Biochemist: Our target is a zinc ribbon domain-containing protein from Streptomycetaceae: MPVRYRAACPDCRASFELTPGALRLAIGASRRTTFYSFTCPECGAAVRKPAGERIVELLSGGGVSTLRLHPTTS

The starting nanobody is: QVQLQESGGGLVQAGGSLRLSCAASGHISSDIPFGWFRQAPGKEREFVGAIPWDDDLASYADSVKDRFTISRDNAKNTVYLEMNNLKPEDTAVYYCAATDLSRGFFYDSHYIKYWGQGTQVTVSS

Backbone model:
């Protein structure tokens, strides 16, 4: 199912639609290390925002590129 | 459990606007994610859009990009769908949808636990 995301840039206050390829999702061990990011298409600012469980579901379900932290033990 | 009641459907001319409301009741919290699906006659129920309660990031089907806006009022447990620049292909029964405990994908109707009764939207040419 092709989807679009509506996001806003906190720096320039623009609102815009992004394809899933324009966002990235990082899933860490805690909420402080779980966030999504994109580059504002209007001003070029790097935007990073916390990603709660629902945002993780919306982004991963839409095919956003996801990086998961994997604990390493040996 | 959860009951969903849609309202605001009706007949509108192409190019017009309409605002749908979905009121939720029962044992729900502000944590229950809300979304909208629609079903045209003879077609499968399709995703329209969804919004989490704690961010302004919303997702939409590509077919409604730039025309529909989802918003919510968490104090009233209500989700809205503002539809602008309506087209005849938007004609459908619109359903409010919710999943219990935020554990599914809103893009596939198979993951939806709670449905409203639906409200008809008809866009005349």
């Amino acid at each position: 199912m092709p989807v679009r995301y509506r996001a806003a840039c906190p720096d320039c206050r623009a609102s815009f639609e992004l394809t899933p390829g324009a966002l990235r999702l990082a899933i860490g061990a805690s909420r402080r290390t779980t966030f999504y990011s994109f580059t504002c298409p209007e001003c070029g600012a790097a935007v990073r925002k916390p990603a709660g469980e629902r945002i993780v579901e919306l982004l991963s379900g839409g095919g956003v590129s996801t990086l998961r932290l994997h604990p390493t033990t040996s | 459990q959860v009951q969903l009641q849609e309202s605001g459907g009706g007949l509108v001319q192409a190019g017009g606007s309409l605002r749908l409301s979905c009121a939720a009741s029962g044992h729900i919290s502000s944590d229950i994610p809300f979304g909208w699906f629609r079903q045209a006659p003879g077609k499968e129920r399709e995703f329209v859009g969804a919004i989490p309660w704690d961010d302004d990031l919303a997702s939409y089907a590509d077919s409604v990009k730039d025309r529909f806006t989802i918003s919510r009022d968490n104090a009233k447990n209500t989700v809205y769908l503002e539809m602008n620049n309506l087209k005849p292909e938007d004609t459908a029964v619109y359903y409010c949808a919710a999943t219990d405990l935020s554990r599914g994908f809103f893009y596939d109707s198979h993951y939806i636990k709670y449905w409203g009764q639906g409200t008809q939207v008809t866009v005349s040419s």

How does it sit?

Structural biologist: Every structure and binding outcome here is computed, and none is measured. Numbering is sequential along each chain, without an antibody scheme.

Binder Ala58 and Tyr60 pair backbones with the target strand at Arg6 and Arg4. In CDR2, Pro52 rests against target Ile55 and Leu58, while binder Leu57 meets target Tyr5, Ala7, Tyr36 and Leu59. CDR1 touches target Arg54, and CDR3's Tyr107 lies against target Val3, Leu58 and Gly61. This design is our initial reference.

Biochemist: With Asp56→Ser/Phe105→Tyr/Tyr107→Phe, does the binder hold on any differently?

Structural biologist: Yes, its predicted hold weakens. The pose changes: binder residue 56 trades its salt bridge with target Lys49 for contact with Phe35. Binder Tyr105 moves to target Arg68, and binder Phe107 to target Arg68 through Pro71. Losing a charge and a hydroxyl may remove anchors for the original pose.

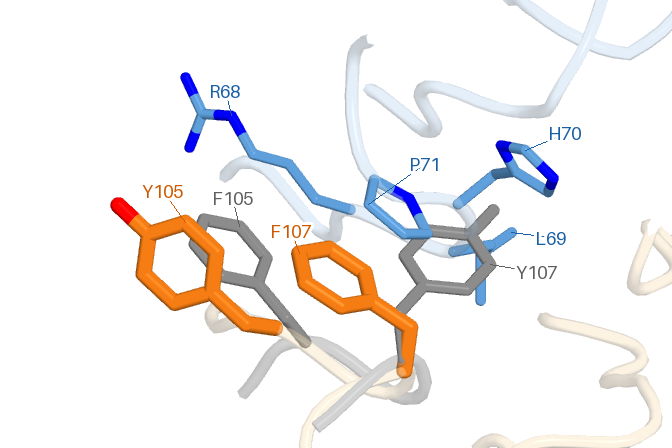
Tyr107→Phe/Phe105→Tyr near target Arg68 through Pro71, with the old binder laid onto the new pose, old side chains gray, new ones orange and target residues blue. These views use one predicted model apiece and draw its polar contacts as dashes; the text goes by what most predictions agree on, which may be fewer bonds.

Biochemist: What is the expected outcome of Pro52→Tyr/Asp56→Lys/Ser59→Val?

Structural biologist: Likely much impaired relative to the reference. No reliable pose emerges, so explanations are inferences: tyrosine may crowd target Ile55 and Leu58, and lysine would face target Lys49 with a like charge.

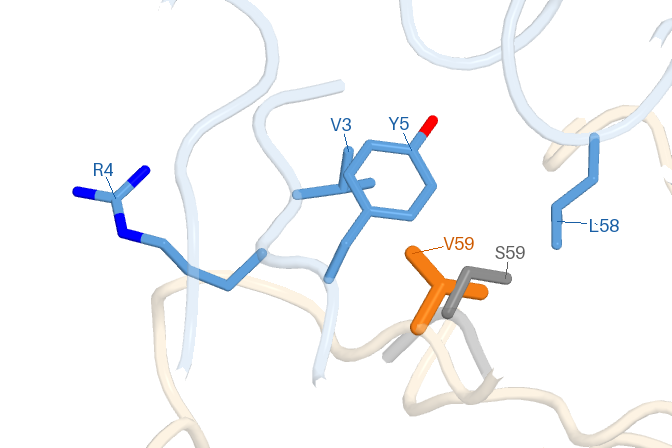
Ser59→Val beside target Val3, Arg4, Tyr5 and Leu58.

Biochemist: Where does Asp31→Asn/Pro33→Asp/Ser102→Arg stand?

Structural biologist: Far behind the reference in predicted binding, with its placement uncertain. All three positions originally lie near target Arg54. The new arginine might repel it, but the contacts don't single out a cause.

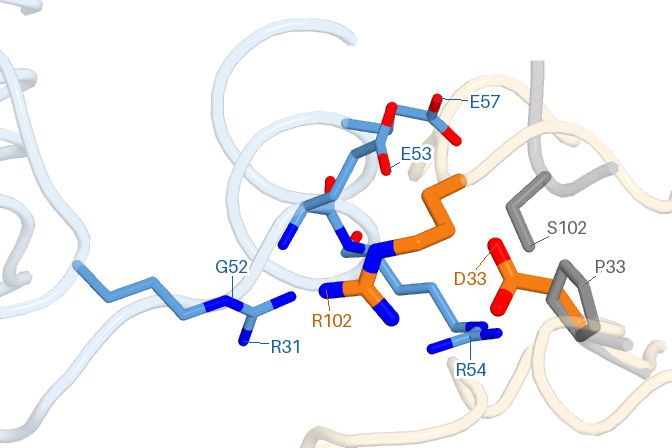
Ser102→Arg/Pro33→Asp laid onto the earlier pose, near target Glu53, Arg54 and Glu57.

Biochemist: Does Leu57→Ile/Ser102→Pro change the hold?

Structural biologist: Yes, it is predicted to hold far less well, with no dependable pose. Isoleucine reshapes a side chain facing target Tyr5 and Tyr36. Binder Ser102 only grazes the target, but proline could distort CDR3.

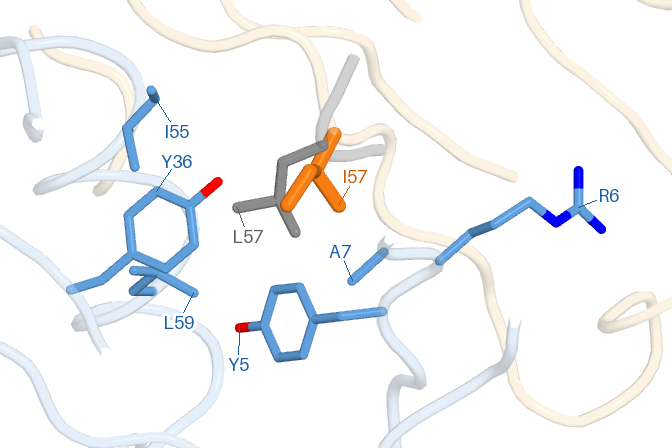
Leu57→Ile laid onto the earlier pose, near target Tyr5, Ala7, Tyr36 and Leu59.

Biochemist: What should we expect from Asp31→Thr/Ile32→Tyr?

Structural biologist: Likely much weaker binding than the reference. Binder Asp31 rests on target Arg54, which binder Ile32 only brushes. A bulky ring might disturb CDR1, though the model is too uncertain to show that.

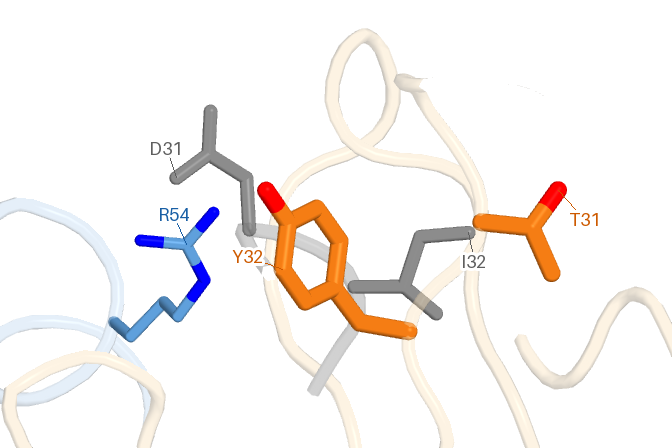
Asp31→Thr/Ile32→Tyr overlaid on the earlier pose, beside target Arg54.

Biochemist: Where does Leu57→Ile/Ala58→Ile rank?

Structural biologist: Ahead in predicted binding, so this candidate becomes the reference. Binder Ile57 keeps target Tyr5 and Tyr36, exchanging Ala7 and Leu59 for Leu23 and Ile55. Binder Ile58 retains the backbone bond to target Arg6. Elsewhere, binder Ser59, Asp62 and Tyr107 gain packing against target Leu58, Arg4 and Gly62, respectively.

Beta-branched residues favor extended backbones, which may steady the strand pairing. Since Leu57→Ile also appears in a losing candidate, its accompanying substitution evidently matters.

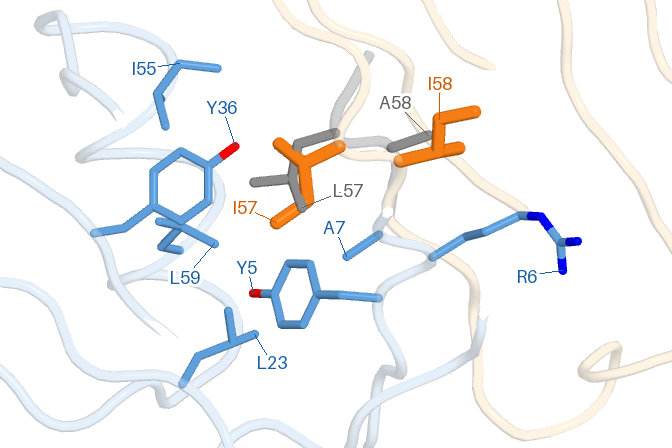
Leu57→Ile/Ala58→Ile among target Tyr5, Arg6, Leu23, Tyr36 and Ile55.

Biochemist: Does Ile58→Val/Arg103→Leu/Tyr107→Asp alter the grip?

Structural biologist: Yes, the predicted grip is far weaker, and the pose unresolved. Binder Arg103 only skims target Glu57, and valine could keep the backbone pairing. I suspect aspartate, which puts charge where a ring covers target Val3 and Leu58.

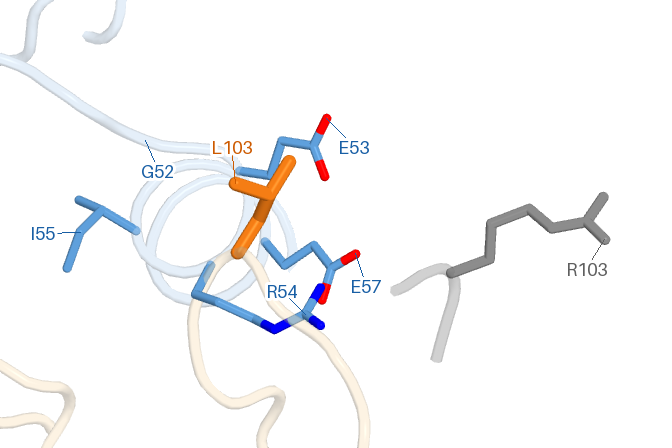
Arg103→Leu laid onto the earlier pose, near target Glu53, Arg54 and Glu57.

Biochemist: What is the forecast for Arg103→Tyr/Gly104→Ser/Tyr107→Pro?

Structural biologist: Likely greatly impaired, without a trustworthy pose. Binder residues 103 and 104 scarcely reach target Glu57 in the reference. Proline at 107, however, cannot reproduce tyrosine's broad packing or its hydrogen bonds to target Tyr5 and the Leu58 backbone.

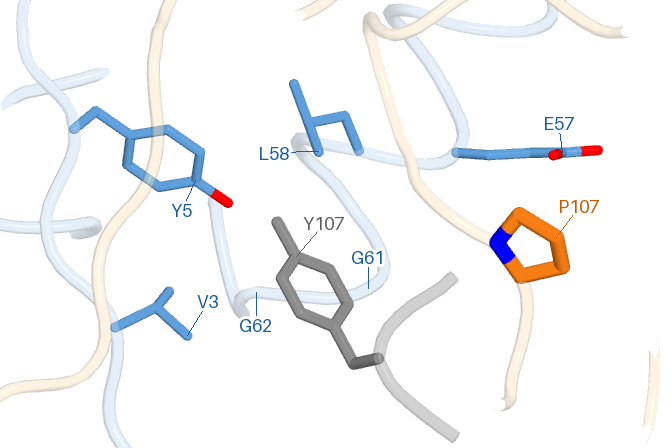
Tyr107→Pro overlaid on the earlier pose, near target Val3, Tyr5 and Leu58.

Biochemist: How does Pro52→Phe/Ile58→Lys/Ser59→Met compare?

Structural biologist: It is predicted far behind the reference, and cannot be placed reliably. Binder Pro52 and Ser59 both fit against target Leu58, so larger residues may overfill that space. Lysine also brings positive charge near target Arg6.

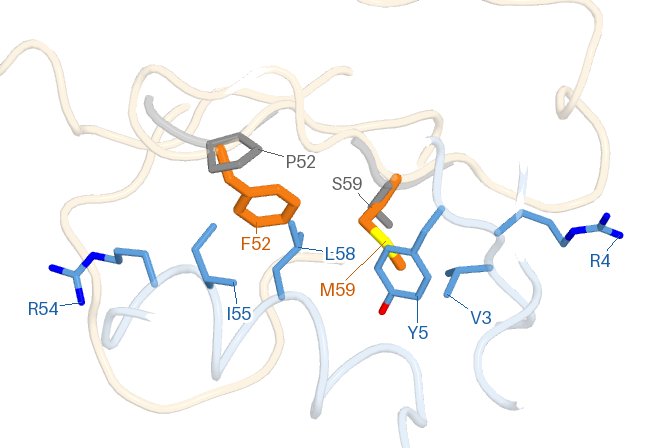
Ser59→Met/Pro52→Phe laid onto the earlier pose, near target Tyr5, Ile55 and Leu58.

Biochemist: With Ile57→Val/Leu101→Tyr/Tyr107→Arg, is the hold different?

Structural biologist: Yes, the computed hold drops sharply, leaving no clear pose. Valine shortens the side chain reaching target Leu23 and Ile55, and arginine puts charge on a largely nonpolar patch. Either could hurt; binder Leu101 has little contact to lose.

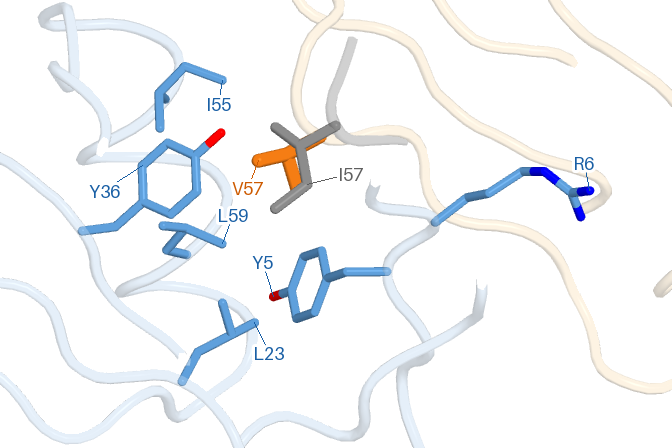
Ile57→Val among target Tyr5, Leu23, Tyr36 and Ile55.

Biochemist: What outcome is expected for Asp31→Ile/Ala50→Trp/Ile57→Val?

Structural biologist: Likely severely impaired, with uncertain geometry. Binder Ala50 just reaches target Leu58, but that need not mean room for tryptophan. The candidate also removes an acid near target Arg54 and trims binder Ile57.

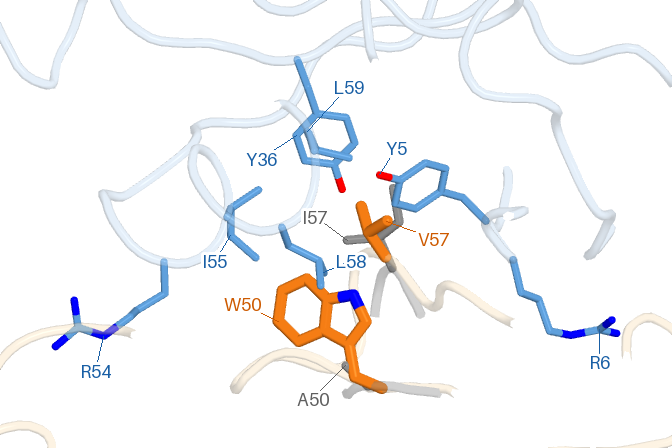
Ile57→Val/Ala50→Trp overlaid on the earlier pose, near target Tyr5, Tyr36 and Leu58.

Biochemist: Where does Pro33→Asp/Thr99→Leu/Leu101→Asp stand?

Structural biologist: Ahead in predicted binding, and it becomes the reference. The gains converge on target Arg54. Binder Asp33 keeps proline's contact and adds a salt bridge, Leu99 packs where threonine has no steady contact, and residue 101 goes from a glancing touch to a backbone hydrogen bond. Binder Gly104 and Phe106 also engage that arginine, although binder Ser59 loses target Leu58.

Arginine offers both a charged tip and a hydrocarbon stem, which plausibly suits this mixed surround. No substitution earns sole credit, and Pro33→Asp also occurs in an earlier losing candidate.

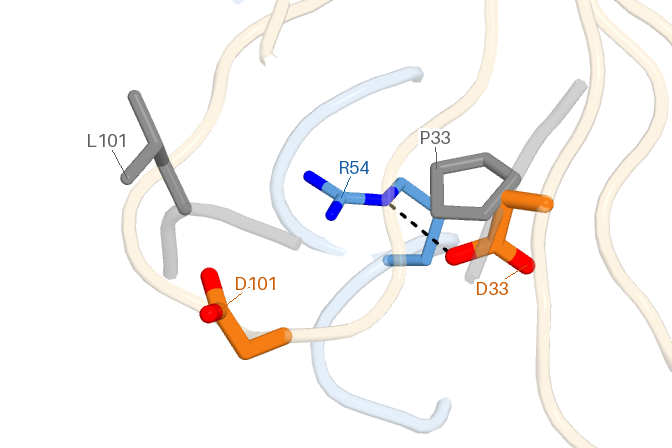
Pro33→Asp/Leu101→Asp beside target Arg54.

Biochemist: Does Asp54→Trp/Asp56→Arg/Tyr107→Ile affect the hold?

Structural biologist: Yes, it is modelled as much weaker, with no settled pose. Both binder aspartates make only light contact, but arginine could repel target Arg6 or Lys49. Isoleucine cannot supply tyrosine's hydrogen bond to target Leu58.

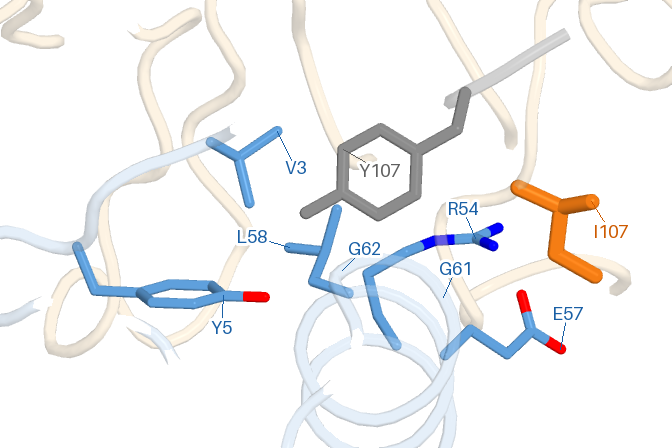
Tyr107→Ile laid onto the earlier pose, near target Val3, Leu58 and Gly61.

Biochemist: What do you expect of Asp101→Thr/Tyr107→Arg?

Structural biologist: Likely far poorer binding than the reference. Threonine could in principle keep the backbone bond with target Arg54, so losing the ring against target Val3 and Leu58 seems the likelier problem. There is no reliable pose to confirm it.

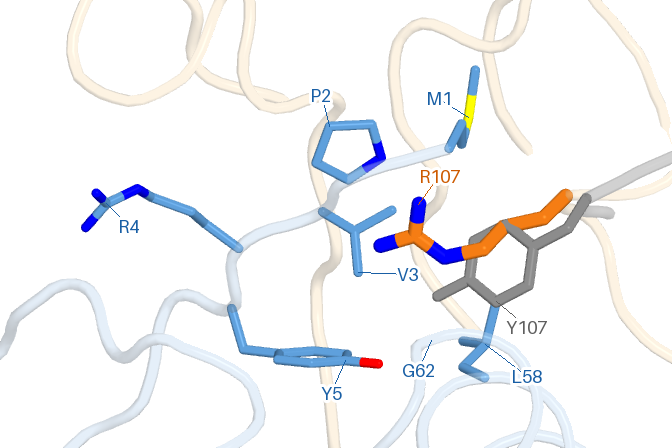
Tyr107→Arg overlaid on the earlier pose, near target Val3, Leu58 and Gly62.

Biochemist: How does Asp33→Glu/Ser59→Lys/Gly104→Pro rank?

Structural biologist: Far behind the reference, by prediction, and without a convincing placement. Glutamate lengthens the salt-bridging side chain and proline constrains a hydrogen-bonding backbone, so both may upset the fit around target Arg54. Lysine may crowd target Tyr5.

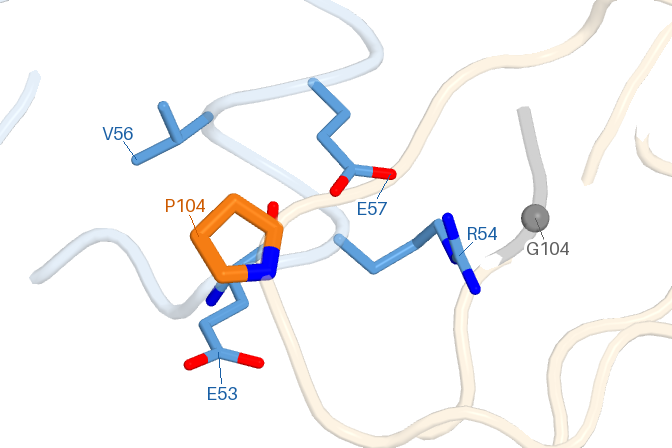
Gly104→Pro laid onto the earlier pose, near target Glu53, Arg54 and Glu57.

Biochemist: Does Gly104→Lys/Tyr107→Phe hold on any differently?

Structural biologist: Yes, its expected hold is far worse, and its pose doubtful. Phenylalanine keeps the ring but lacks the hydroxyl for bonding to target Leu58. Replacing glycine may also reshape the loop beside target Arg54, so the hydroxyl's role isn't isolated.

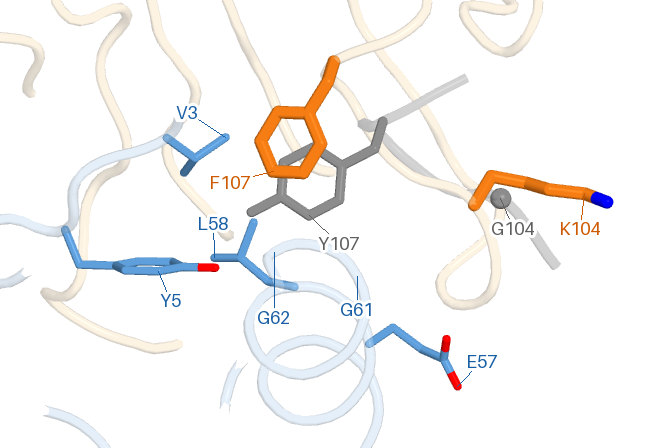
Tyr107→Phe/Gly104→Lys near target Val3, Glu57, Leu58 and Gly61.

Biochemist: What is the outlook for Ile57→Pro/Ser102→Lys/Tyr107→Trp?

Structural biologist: Likely heavily impaired, with no credible pose. Proline may disrupt CDR2's strand and its packing against target Tyr5 and Tyr36, while tryptophan may not fit tyrosine's site. Binder Ser102 is peripheral, leaving lysine's effect unclear.

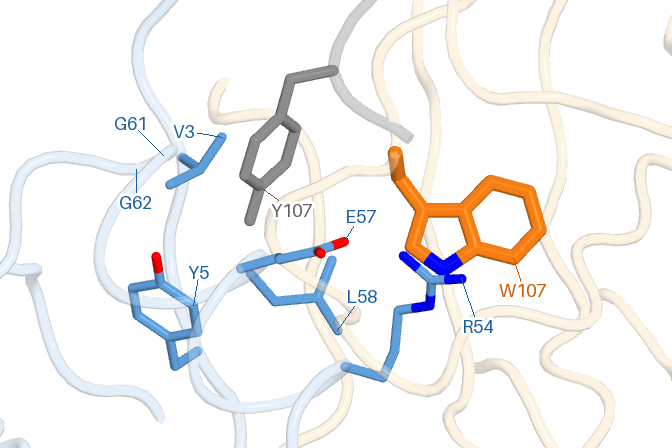
Tyr107→Trp overlaid on the earlier pose, near target Val3, Leu58 and Gly62.

Biochemist: Where does Asp54→Phe/Tyr107→Trp stand?

Structural biologist: Far behind the reference in predicted binding, its placement again uncertain. Phenylalanine adds bulk where binder Asp54 hardly meets target Ile55. Tryptophan can donate a hydrogen bond, but perhaps not from the position target Leu58's backbone requires.

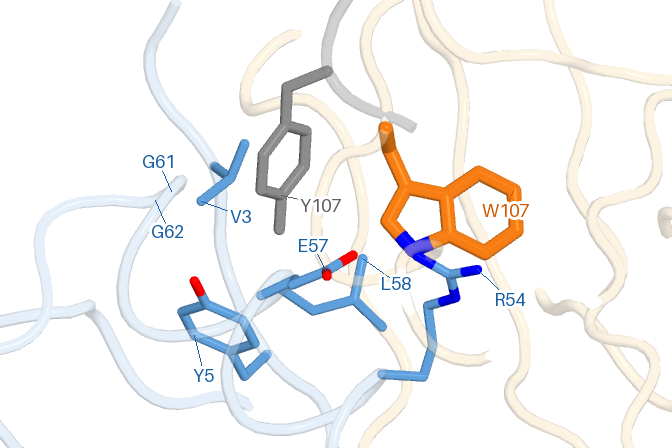
Tyr107→Trp laid onto the earlier pose, near target Tyr5, Leu58 and Gly61.

Biochemist: Which design is best overall?

Structural biologist: The one carrying Pro33→Asp/Leu57→Ile/Ala58→Ile/Thr99→Leu/Leu101→Asp. It is predicted to bind far better than the start, with a confidently modelled interface.

Its sequence is: QVQLQESGGGLVQAGGSLRLSCAASGHISSDIDFGWFRQAPGKEREFVGAIPWDDDIISYADSVKDRFTISRDNAKNTVYLEMNNLKPEDTAVYYCAALDDSRGFFYDSHYIKYWGQGTQVTVSS

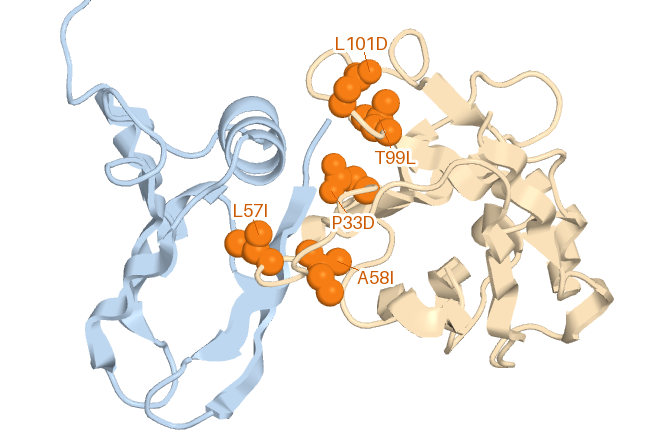
The final complex, with the target pale blue, the binder pale orange and side chains differing from the start as orange spheres.

Biochemist: So what does this target want from a binder?

Structural biologist: The predictions favor three features, though no substitution is tested alone. The first is backbone pairing from binder residues 58, 60 and 62 to target Arg6, Arg4 and Pro2, supported by isoleucines at binder 57 and 58 and compact side chains at 50, 52 and 59.

The second is a mixed surround for target Arg54: a salt bridge from binder Asp33, packing from Leu99 and Phe106, and backbone hydrogen bonds from Asp101 and Gly104.

The third is binder Tyr107, covering target Val3, Leu58, Gly61 and Gly62 while bonding to the Leu58 backbone. Every candidate replacing it fares worse, even with another aromatic. The predictions also favor avoiding large aromatics or positive charges in CDR2, and new prolines in the contacting loops.